# Design review: a minibinder for a Blastococcus thioredoxin

The target is a thiol-disulfide isomerase, or thioredoxin, from Blastococcus.

Target sequence: MRRLLAGLTAAVLLSACAADTENPDGPVQMESTLSACPEQPGEPARGAALMPALAFDCPGGGTLDLSRAPGVPTVVNLWGSWCAPCREELPMFQELANSAGEQVHVIGVISKDGVPQAESFASDAGVVFPSAFDGEGELMAELGINVLPHTYFLDAGGALVHTQVGPVASADELRGLVAEHLGVQL

Starting minibinder: GKTYEEIQREEAKEFLEENGYDFDDYDVKLASLHEDDDDYYFNIEIFSKKTGEFVTPFAFPIEKQ

Folding the sequences together gives this model.
Amino acid sequence: MRRLLAGLTAAVLLSACAADTENPDGPVQMESTLSACPEQPGEPARGAALMPALAFDCPGGGTLDLSRAPGVPTVVNLWGSWCAPCREELPMFQELANSAGEQVHVIGVISKDGVPQAESFASDAGVVFPSAFDGEGELMAELGINVLPHTYFLDAGGALVHTQVGPVASADELRGLVAEHLGVQL
Amino acid sequence: GKTYEEIQREEAKEFLEENGYDFDDYDVKLASLHEDDDDYYFNIEIFSKKTGEFVTPFAFPIEKQ
Repeated sequence: MRRLLAGLTAAVLLSACAADTENPDGPVQMESTLSACPEQPGEPARGAALMPALAFDCPGGGTLDLSRAPGVPTVVNLWGSWCAPCREELPMFQELANSAGEQVHVIGVISKDGVPQAESFASDAGVVFPSAFDGEGELMAELGINVLPHTYFLDAGGALVHTQVGPVASADELRGLVAEHLGVQL
Repeated sequence: GKTYEEIQREEAKEFLEENGYDFDDYDVKLASLHEDDDDYYFNIEIFSKKTGEFVTPFAFPIEKQ
């Protein structure tokens, strides 16, 4: 049997979302599959031909600063997850990195891409060599190139000594280019 | 606008002529096409018209309008 009614009190129901602010205030700790970029000496890059004076953060840690000498003969490979020919050649660059040790550095530049897409692509290819992140493709624009892959060969002082346009056909060809242009026999 | 064939021919022409080749000696085939919100990503292959041999692949982005 009934008892009904009453008490109109309009509870003001504005909970806030006293939502915390949007909070990407700290880095998410992620295990990157890419190695840290190597340290560079403080000296400027020098030579008859130079890379554009750009710098990028590396998802694996550190930076790549093309205005500075690399300190070690260095192979810079521009790639992106959207580039099928890059996928075909990346394992050859990983083989070079494995065999070269500190005699030659292999460093990628992730070009016009996102970090998660690029890391997934590298993981699928078995690639762990360091890569810098250039999500907007600034290096491509400054070099005046519109196609990938491109690979740039730098001596220890930062002089651009050779450009490889398009993919390498084999690990042997890549080692041959390193020997010819950087003077390092592997 | 331009067709996919026109886009890939224009990019191949620019690439070949910048590298000292005569575009008229080559054929271009689309291998794959991808896209995201901002761009189309063309993956193409270049062949010699004379021999039919594969020359090189490459990829390039085209900004969406």

All structures and binding effects described here were predicted by computation, and none is an experimental finding.

## Step 1: P57F

P57F was predicted to bind far worse than the starting design, which remained the working design. Binder P57, in the third strand, had rested against the target's P85 and P167. With phenylalanine there, the binder could not be placed reliably, perhaps because the large ring had too little room beside those prolines.

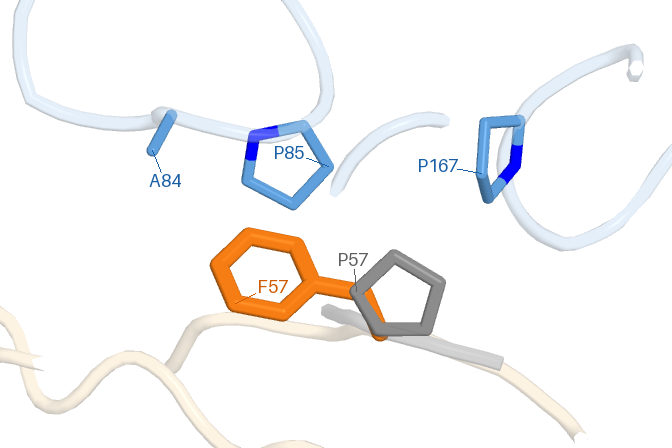
P57F overlaid on the earlier pose near target A84, P85 and P167, with the old side chain gray, the new one orange and target residues blue. Dashes in these pictures mark polar contacts in a single prediction; the text follows the consensus of the predictions, so the two can differ.

## Step 2: E18Q+F47Y+F58M

Predicted affinity rose sharply with E18Q+F47Y+F58M, and this became the working design. Binder positions 18, in the helix, and 47, in the second strand, made no consistent contact with the target before or after. In the third strand, methionine lay against target V147 as phenylalanine had, and neighboring A59 gained contact with target P85. The strand may have settled more closely, but no single mutation could be credited.

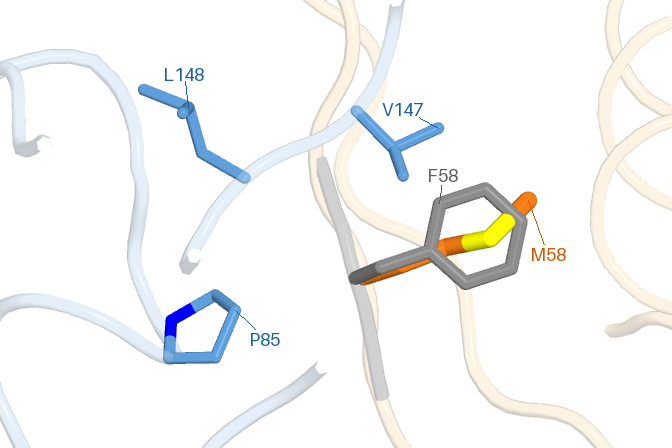
F58M with target P85, V147 and L148.

## Step 3: N43L+A59S

N43L+A59S was computed to be strongly unfavorable and was dropped. Binder N43, in the second strand, had touched target A84 and hydrogen-bonded to the backbone of W82 and A84. Binder A59 had nestled against target W82, C83 and P85 while pairing backbones with L148. The variant had no dependable docking position. Leucine cannot make side-chain hydrogen bonds, and serine brings a hydroxyl into a largely nonpolar spot, so either could have been responsible.

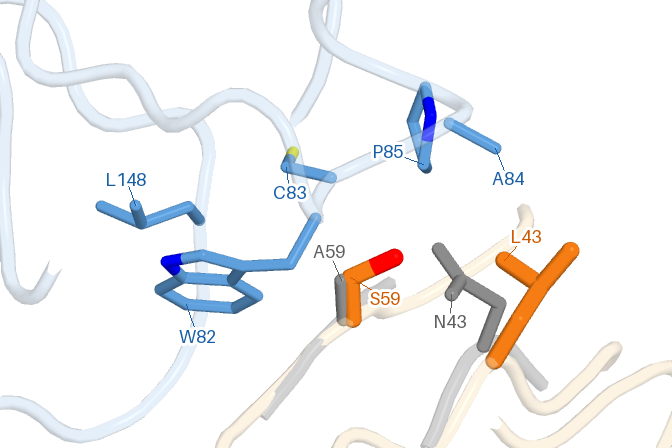
A59S and N43L with target W82, C83, A84, P85 and L148.

## Step 4: A59Y+F60I

A59Y+F60I ranked far lower, so the working design stood. Binder F60 had covered target V147, next to the close fit of A59 against W82, C83 and P85. The variant's position on the target was uncertain. Tyrosine plausibly overfilled the space that held alanine's methyl group, although losing the ring at 60 may also have mattered.

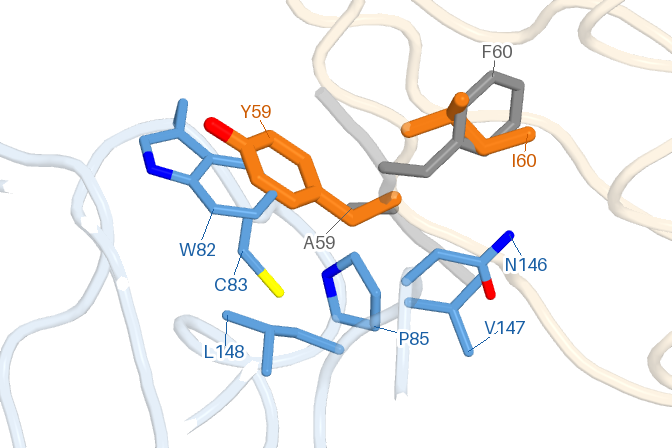
A59Y and F60I superimposed on the earlier pose, beside target W82, C83, P85, V147 and L148.

## Step 5: E11Q+N43L+M58L

E11Q+N43L+M58L was predicted to impair binding severely and was discarded. Binder E11, in the helix, had hydrogen-bonded to target N146, N43 had held the backbone of target W82 and A84, and M58 had touched target V147. No reliable complex emerged. Glutamine can still hydrogen-bond and leucine at 58 is still hydrophobic, leaving N43L, shared with step 3, as the likeliest but unproven cause.

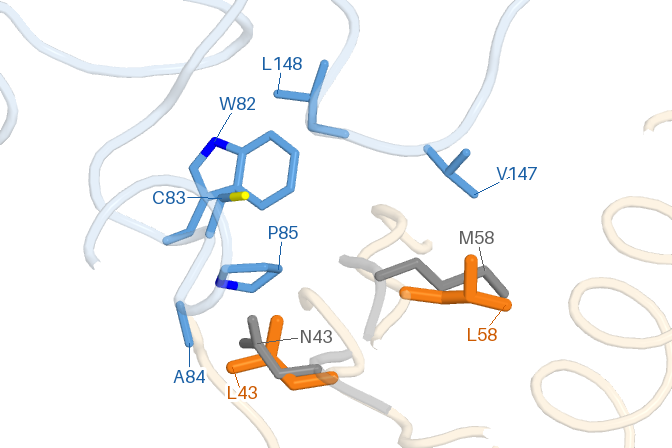
N43L and M58L laid onto the earlier pose, with target W82, A84, P85 and V147.

## Step 6: E11L

With E11L, predicted affinity fell, and the glutamate was retained. The hydrogen bond from this helix position to target N146 disappeared, and leucine only grazed that residue. Because the mutation was made alone, it suggested that the target's asparagine amide was better served by a polar partner than by a hydrocarbon side chain.

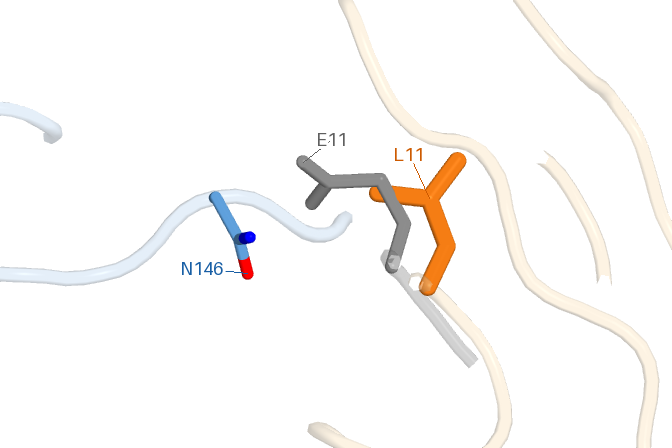
E11L beside target N146.

## Step 7: H34D+M58F

H34D+M58F was predicted to bind much worse and was not kept. Binder position 34, in the first strand, only brushed target W82 as either histidine or aspartate. The restored F58 lay against target V147, just as methionine had. These contacts did not explain the loss, and the effect of the added negative charge could not be separated from that of the ring.

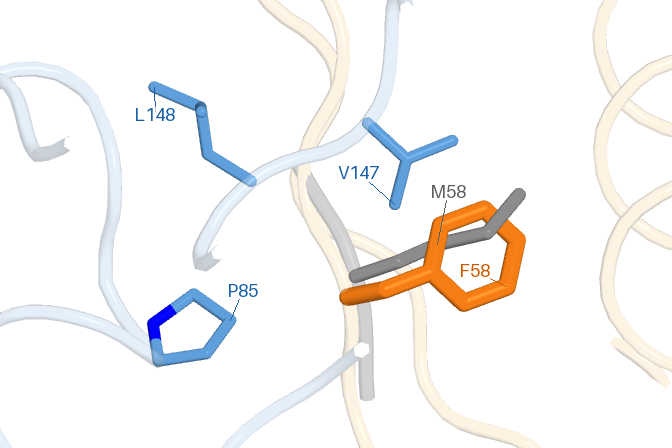
M58F with target P85, V147 and L148.

## Step 8: E11Q+P61F

E11Q+P61F was computed to be favorable, and both mutations entered the working design. Binder Q11 preserved the hydrogen bond to target N146. In the third strand, P61 had touched target W82 and K112; F61 kept those contacts and reached M140 and N146 as well. Its backbone also formed hydrogen bonds with N146, including one to that residue's backbone. Binder Y41 gained contact with target K112.

Replacing proline frees a backbone NH, and phenylalanine offers a broader nonpolar surface. Both fit the new contacts and made P61F the probable source of the gain, though it was not tested alone.

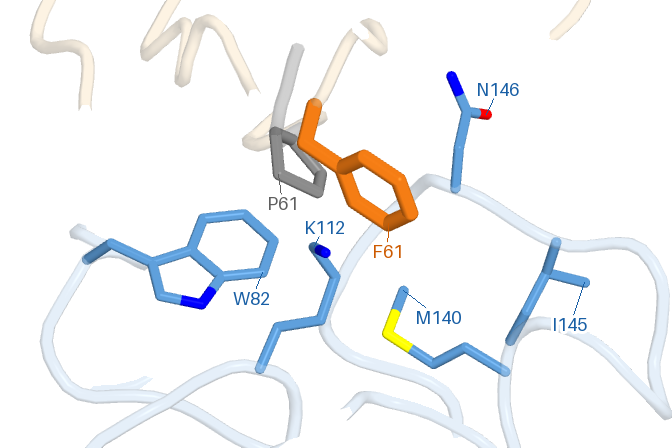
P61F among target W82, K112, M140, I145 and N146.

## Step 9: N19D+Y41L+A59P

N19D+Y41L+A59P ranked far below the working design and was set aside. Binder N19, in the helix, had only skimmed target V165, whereas Y41, in the second strand, had leaned on target W82 and K112. The variant could not be docked with confidence. Proline at 59 lacks the NH that alanine could offer the backbone of target L148, and leucine at 41 lacks tyrosine's flat face. Either was a plausible cause, and the new charge at 19 could not be excluded.

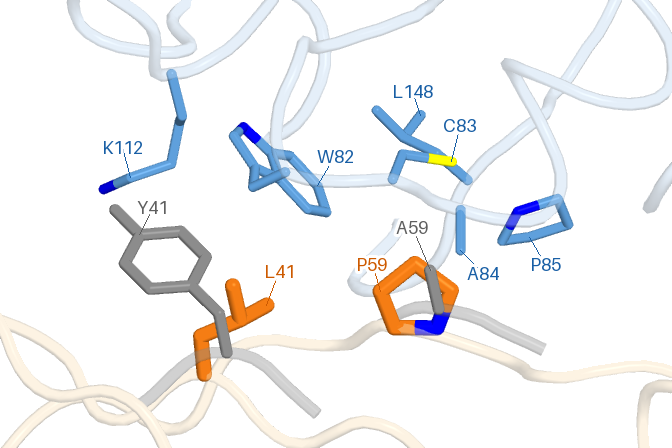
A59P and Y41L with target W82, C83, P85, K112 and L148.

## Step 10: N43H+I62M

Predicted affinity fell steeply with N43H+I62M, and neither mutation was carried forward. Binder H43 touched target A84 and P85 but lost asparagine's hydrogen bonds to the backbone of W82 and A84. Binder position 62, in the third strand, stayed in marginal contact with target N146. Together with the N43L variants, this suggested that position 43 needed the particular geometry of a short amide, which even another polar residue did not reproduce.

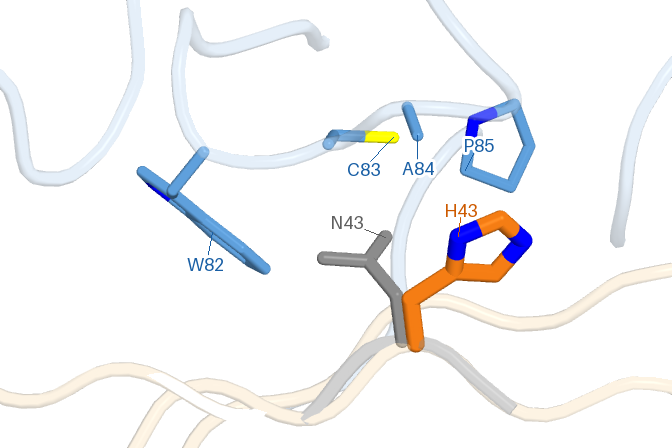
N43H with target W82, C83, A84 and P85.

## Step 11: N19F+D39E+Y41G

N19F+D39E+Y41G was computed to be highly unfavorable, leaving the working design unchanged. Binder F19 made fuller contact with target V165 than asparagine had, and E39, in the second strand, kept aspartate's salt bridge to target K112. G41, however, lost K112 and scarcely reached target W82. Removing the tyrosine ring was the most evident cost, and glycine may also have loosened the strand.

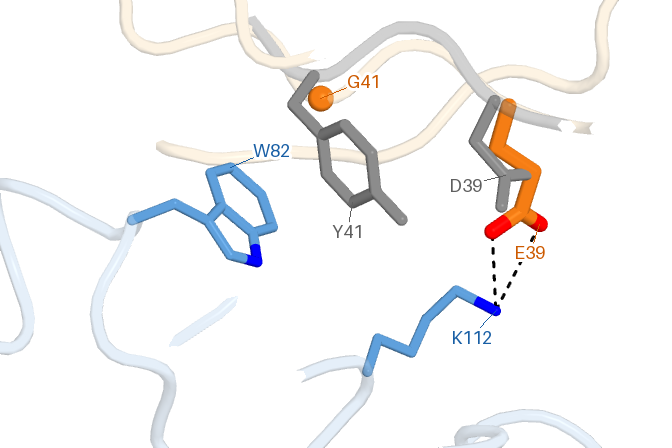
Y41G and D39E with target W82 and K112.

## Step 12: P57A

P57A was predicted to improve binding and joined the working design. Binder A57 still touched target P85 but gave up proline's contact with P167, so added contact did not account for the gain. Alanine may have let the third strand adopt a more relaxed backbone shape. Set beside P57F in step 1, the result pointed to a preference for a small side chain here.

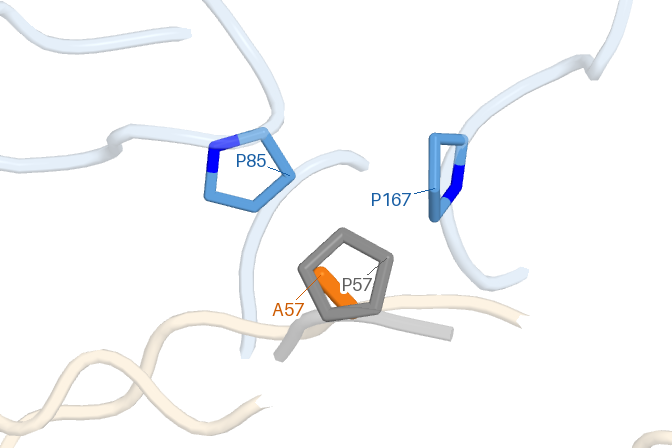
P57A near target P85 and P167.

## Step 13: M58D+F61Y

M58D+F61Y was predicted to bind far worse and was abandoned. Binder M58 had shielded target V147, and F61 had sat among target W82, K112, M140 and N146. The variant yielded no trustworthy bound arrangement. Aspartate would put a charge against valine, while tyrosine would add a hydroxyl to a ring that already had close neighbors. Their separate effects remained unknown.

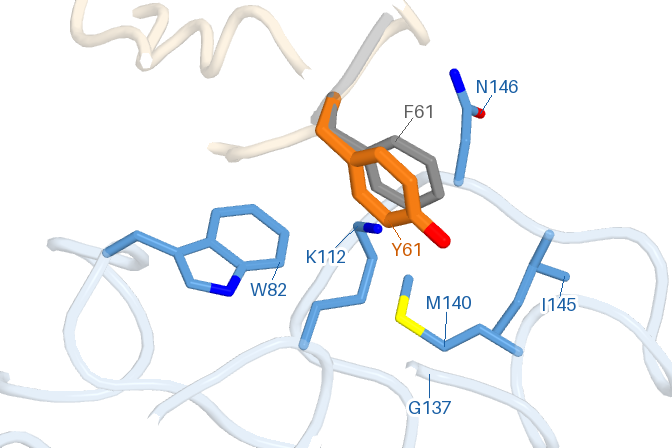
F61Y overlaid on the earlier pose, with target W82, K112, G137, M140 and N146.

## Step 14: M58A+F60M

M58A+F60M ranked lower and was not adopted. Binder A58 made only glancing contact with target P85, V147 and L148. F60 had by then been touching both N146 and V147 of the target, and methionine kept only V147. In the binder's helix, F15 also lost contact with target G166. Thinner hydrophobic cover around V147 was a reasonable explanation, without singling out either mutation.

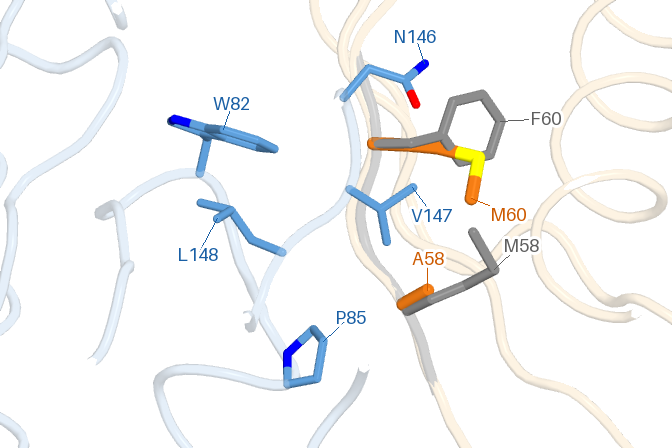
F60M and M58A with target P85, N146, V147 and L148.

## Step 15: Q8I+M58F

Predicted affinity rose with Q8I+M58F, which became the working design. Binder position 8, in the helix, had no persistent target contact as glutamine or isoleucine, and F58 took over methionine's contact with target V147. The contacts offered no clear reason for the gain.

M58F had also been part of the large predicted loss in step 7, and the reverse mutation part of the large gain in step 2. The accompanying mutations or the changed background therefore probably mattered, and neither residue was established as superior at 58.

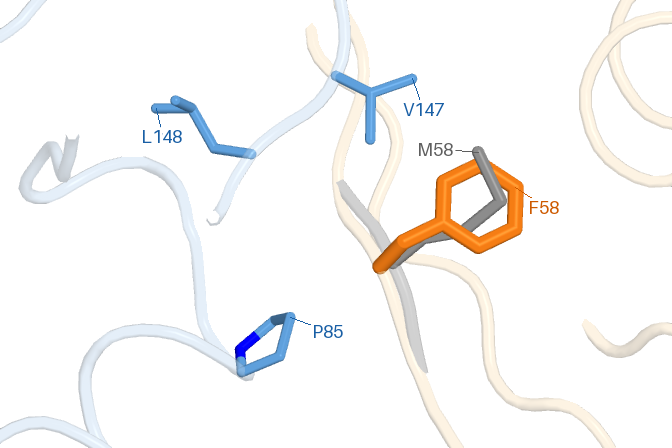
M58F beside target P85, V147 and L148.

## Step 16: Q11N+Q18E

Q11N+Q18E left predicted affinity about the same, and the working design kept both glutamines. Binder N11 still hydrogen-bonded to target N146 despite its shorter reach. E18 rested against target V165, which Q18 had only brushed, with no net benefit evident. Position 11 appeared to tolerate several polar side chains, although opposing effects of the two mutations could have canceled.

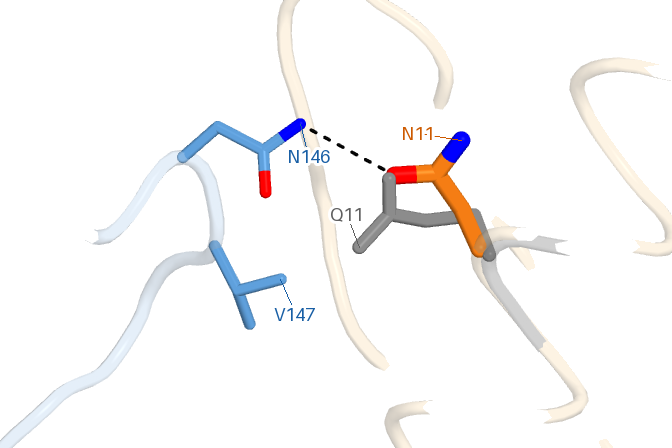
Q11N with target N146 and V147.

## Step 17: A59P

A59P was predicted to impair binding greatly and was rejected. Binder A59 had fitted against target W82, C83 and P85 and hydrogen-bonded through its backbone to L148; with proline, the binder had no well-defined placement. Loss of the backbone NH, or crowding by the ring, probably disrupted that pairing. This mutation could have been enough to explain step 9, so the effects of N19D and Y41L remained open.

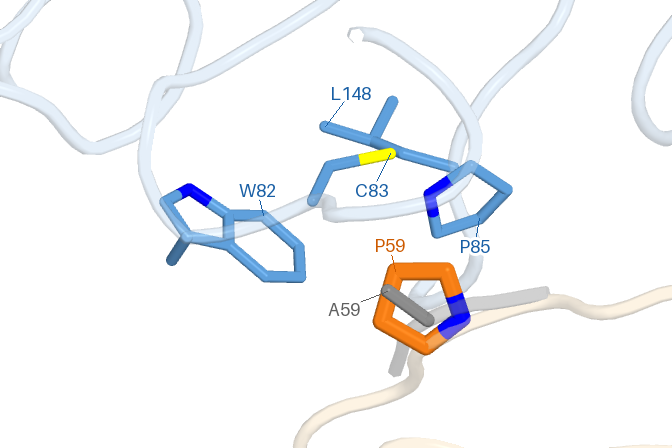
A59P with target W82, C83, P85 and L148.

## The resulting design

The best design was the one from step 15, carrying Q8I+E11Q+E18Q+F47Y+P57A+P61F, with position 58 back at its original phenylalanine. It was predicted to bind far better than the starting design, and its interface was modelled with confidence.

Final sequence: GKTYEEIIREQAKEFLEQNGYDFDDYDVKLASLHEDDDDYYFNIEIYSKKTGEFVTAFAFFIEKQ

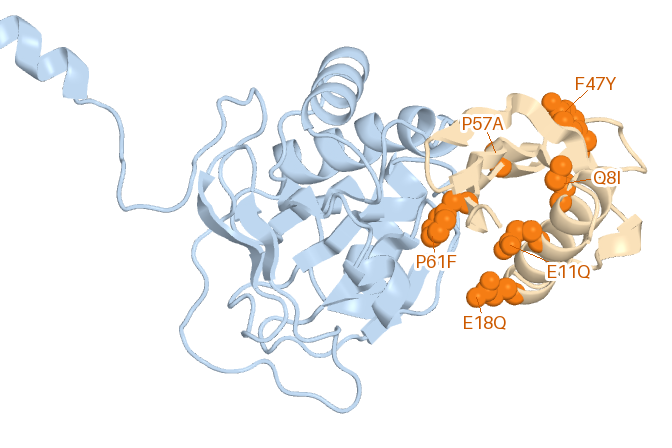
The whole final complex, with the target pale blue, the binder pale orange and side chains that differ from the start as orange spheres.

## What the predictions favored on this target

The modelled interface centered on the binder's third strand, which ran along the target's N146 to L148 loop and made backbone hydrogen bonds through positions 59 and 61. The predictions favored alanine at 59, against target W82, C83 and P85, and at 57, beside P85. They favored phenylalanine at 61, reaching W82, K112 and M140. Target V147 appeared to want substantial hydrophobic cover, supplied by binder F15, F60 and either phenylalanine or methionine at 58.

Around that strand, the higher-ranking designs kept binder N43 bonded to the target's W82 and A84 backbone, Y41 against W82 and K112, and an acidic residue at 39 paired with K112. Position 11 did best with a hydrogen-bonding partner for target N146.

The clearest things to avoid, each computed to be unfavorable alone, were phenylalanine at 57, proline at 59 and leucine at 11. Evidence from combined mutations also argued against replacing N43, putting serine or tyrosine at 59, removing the ring at 41, and making 58 small or charged.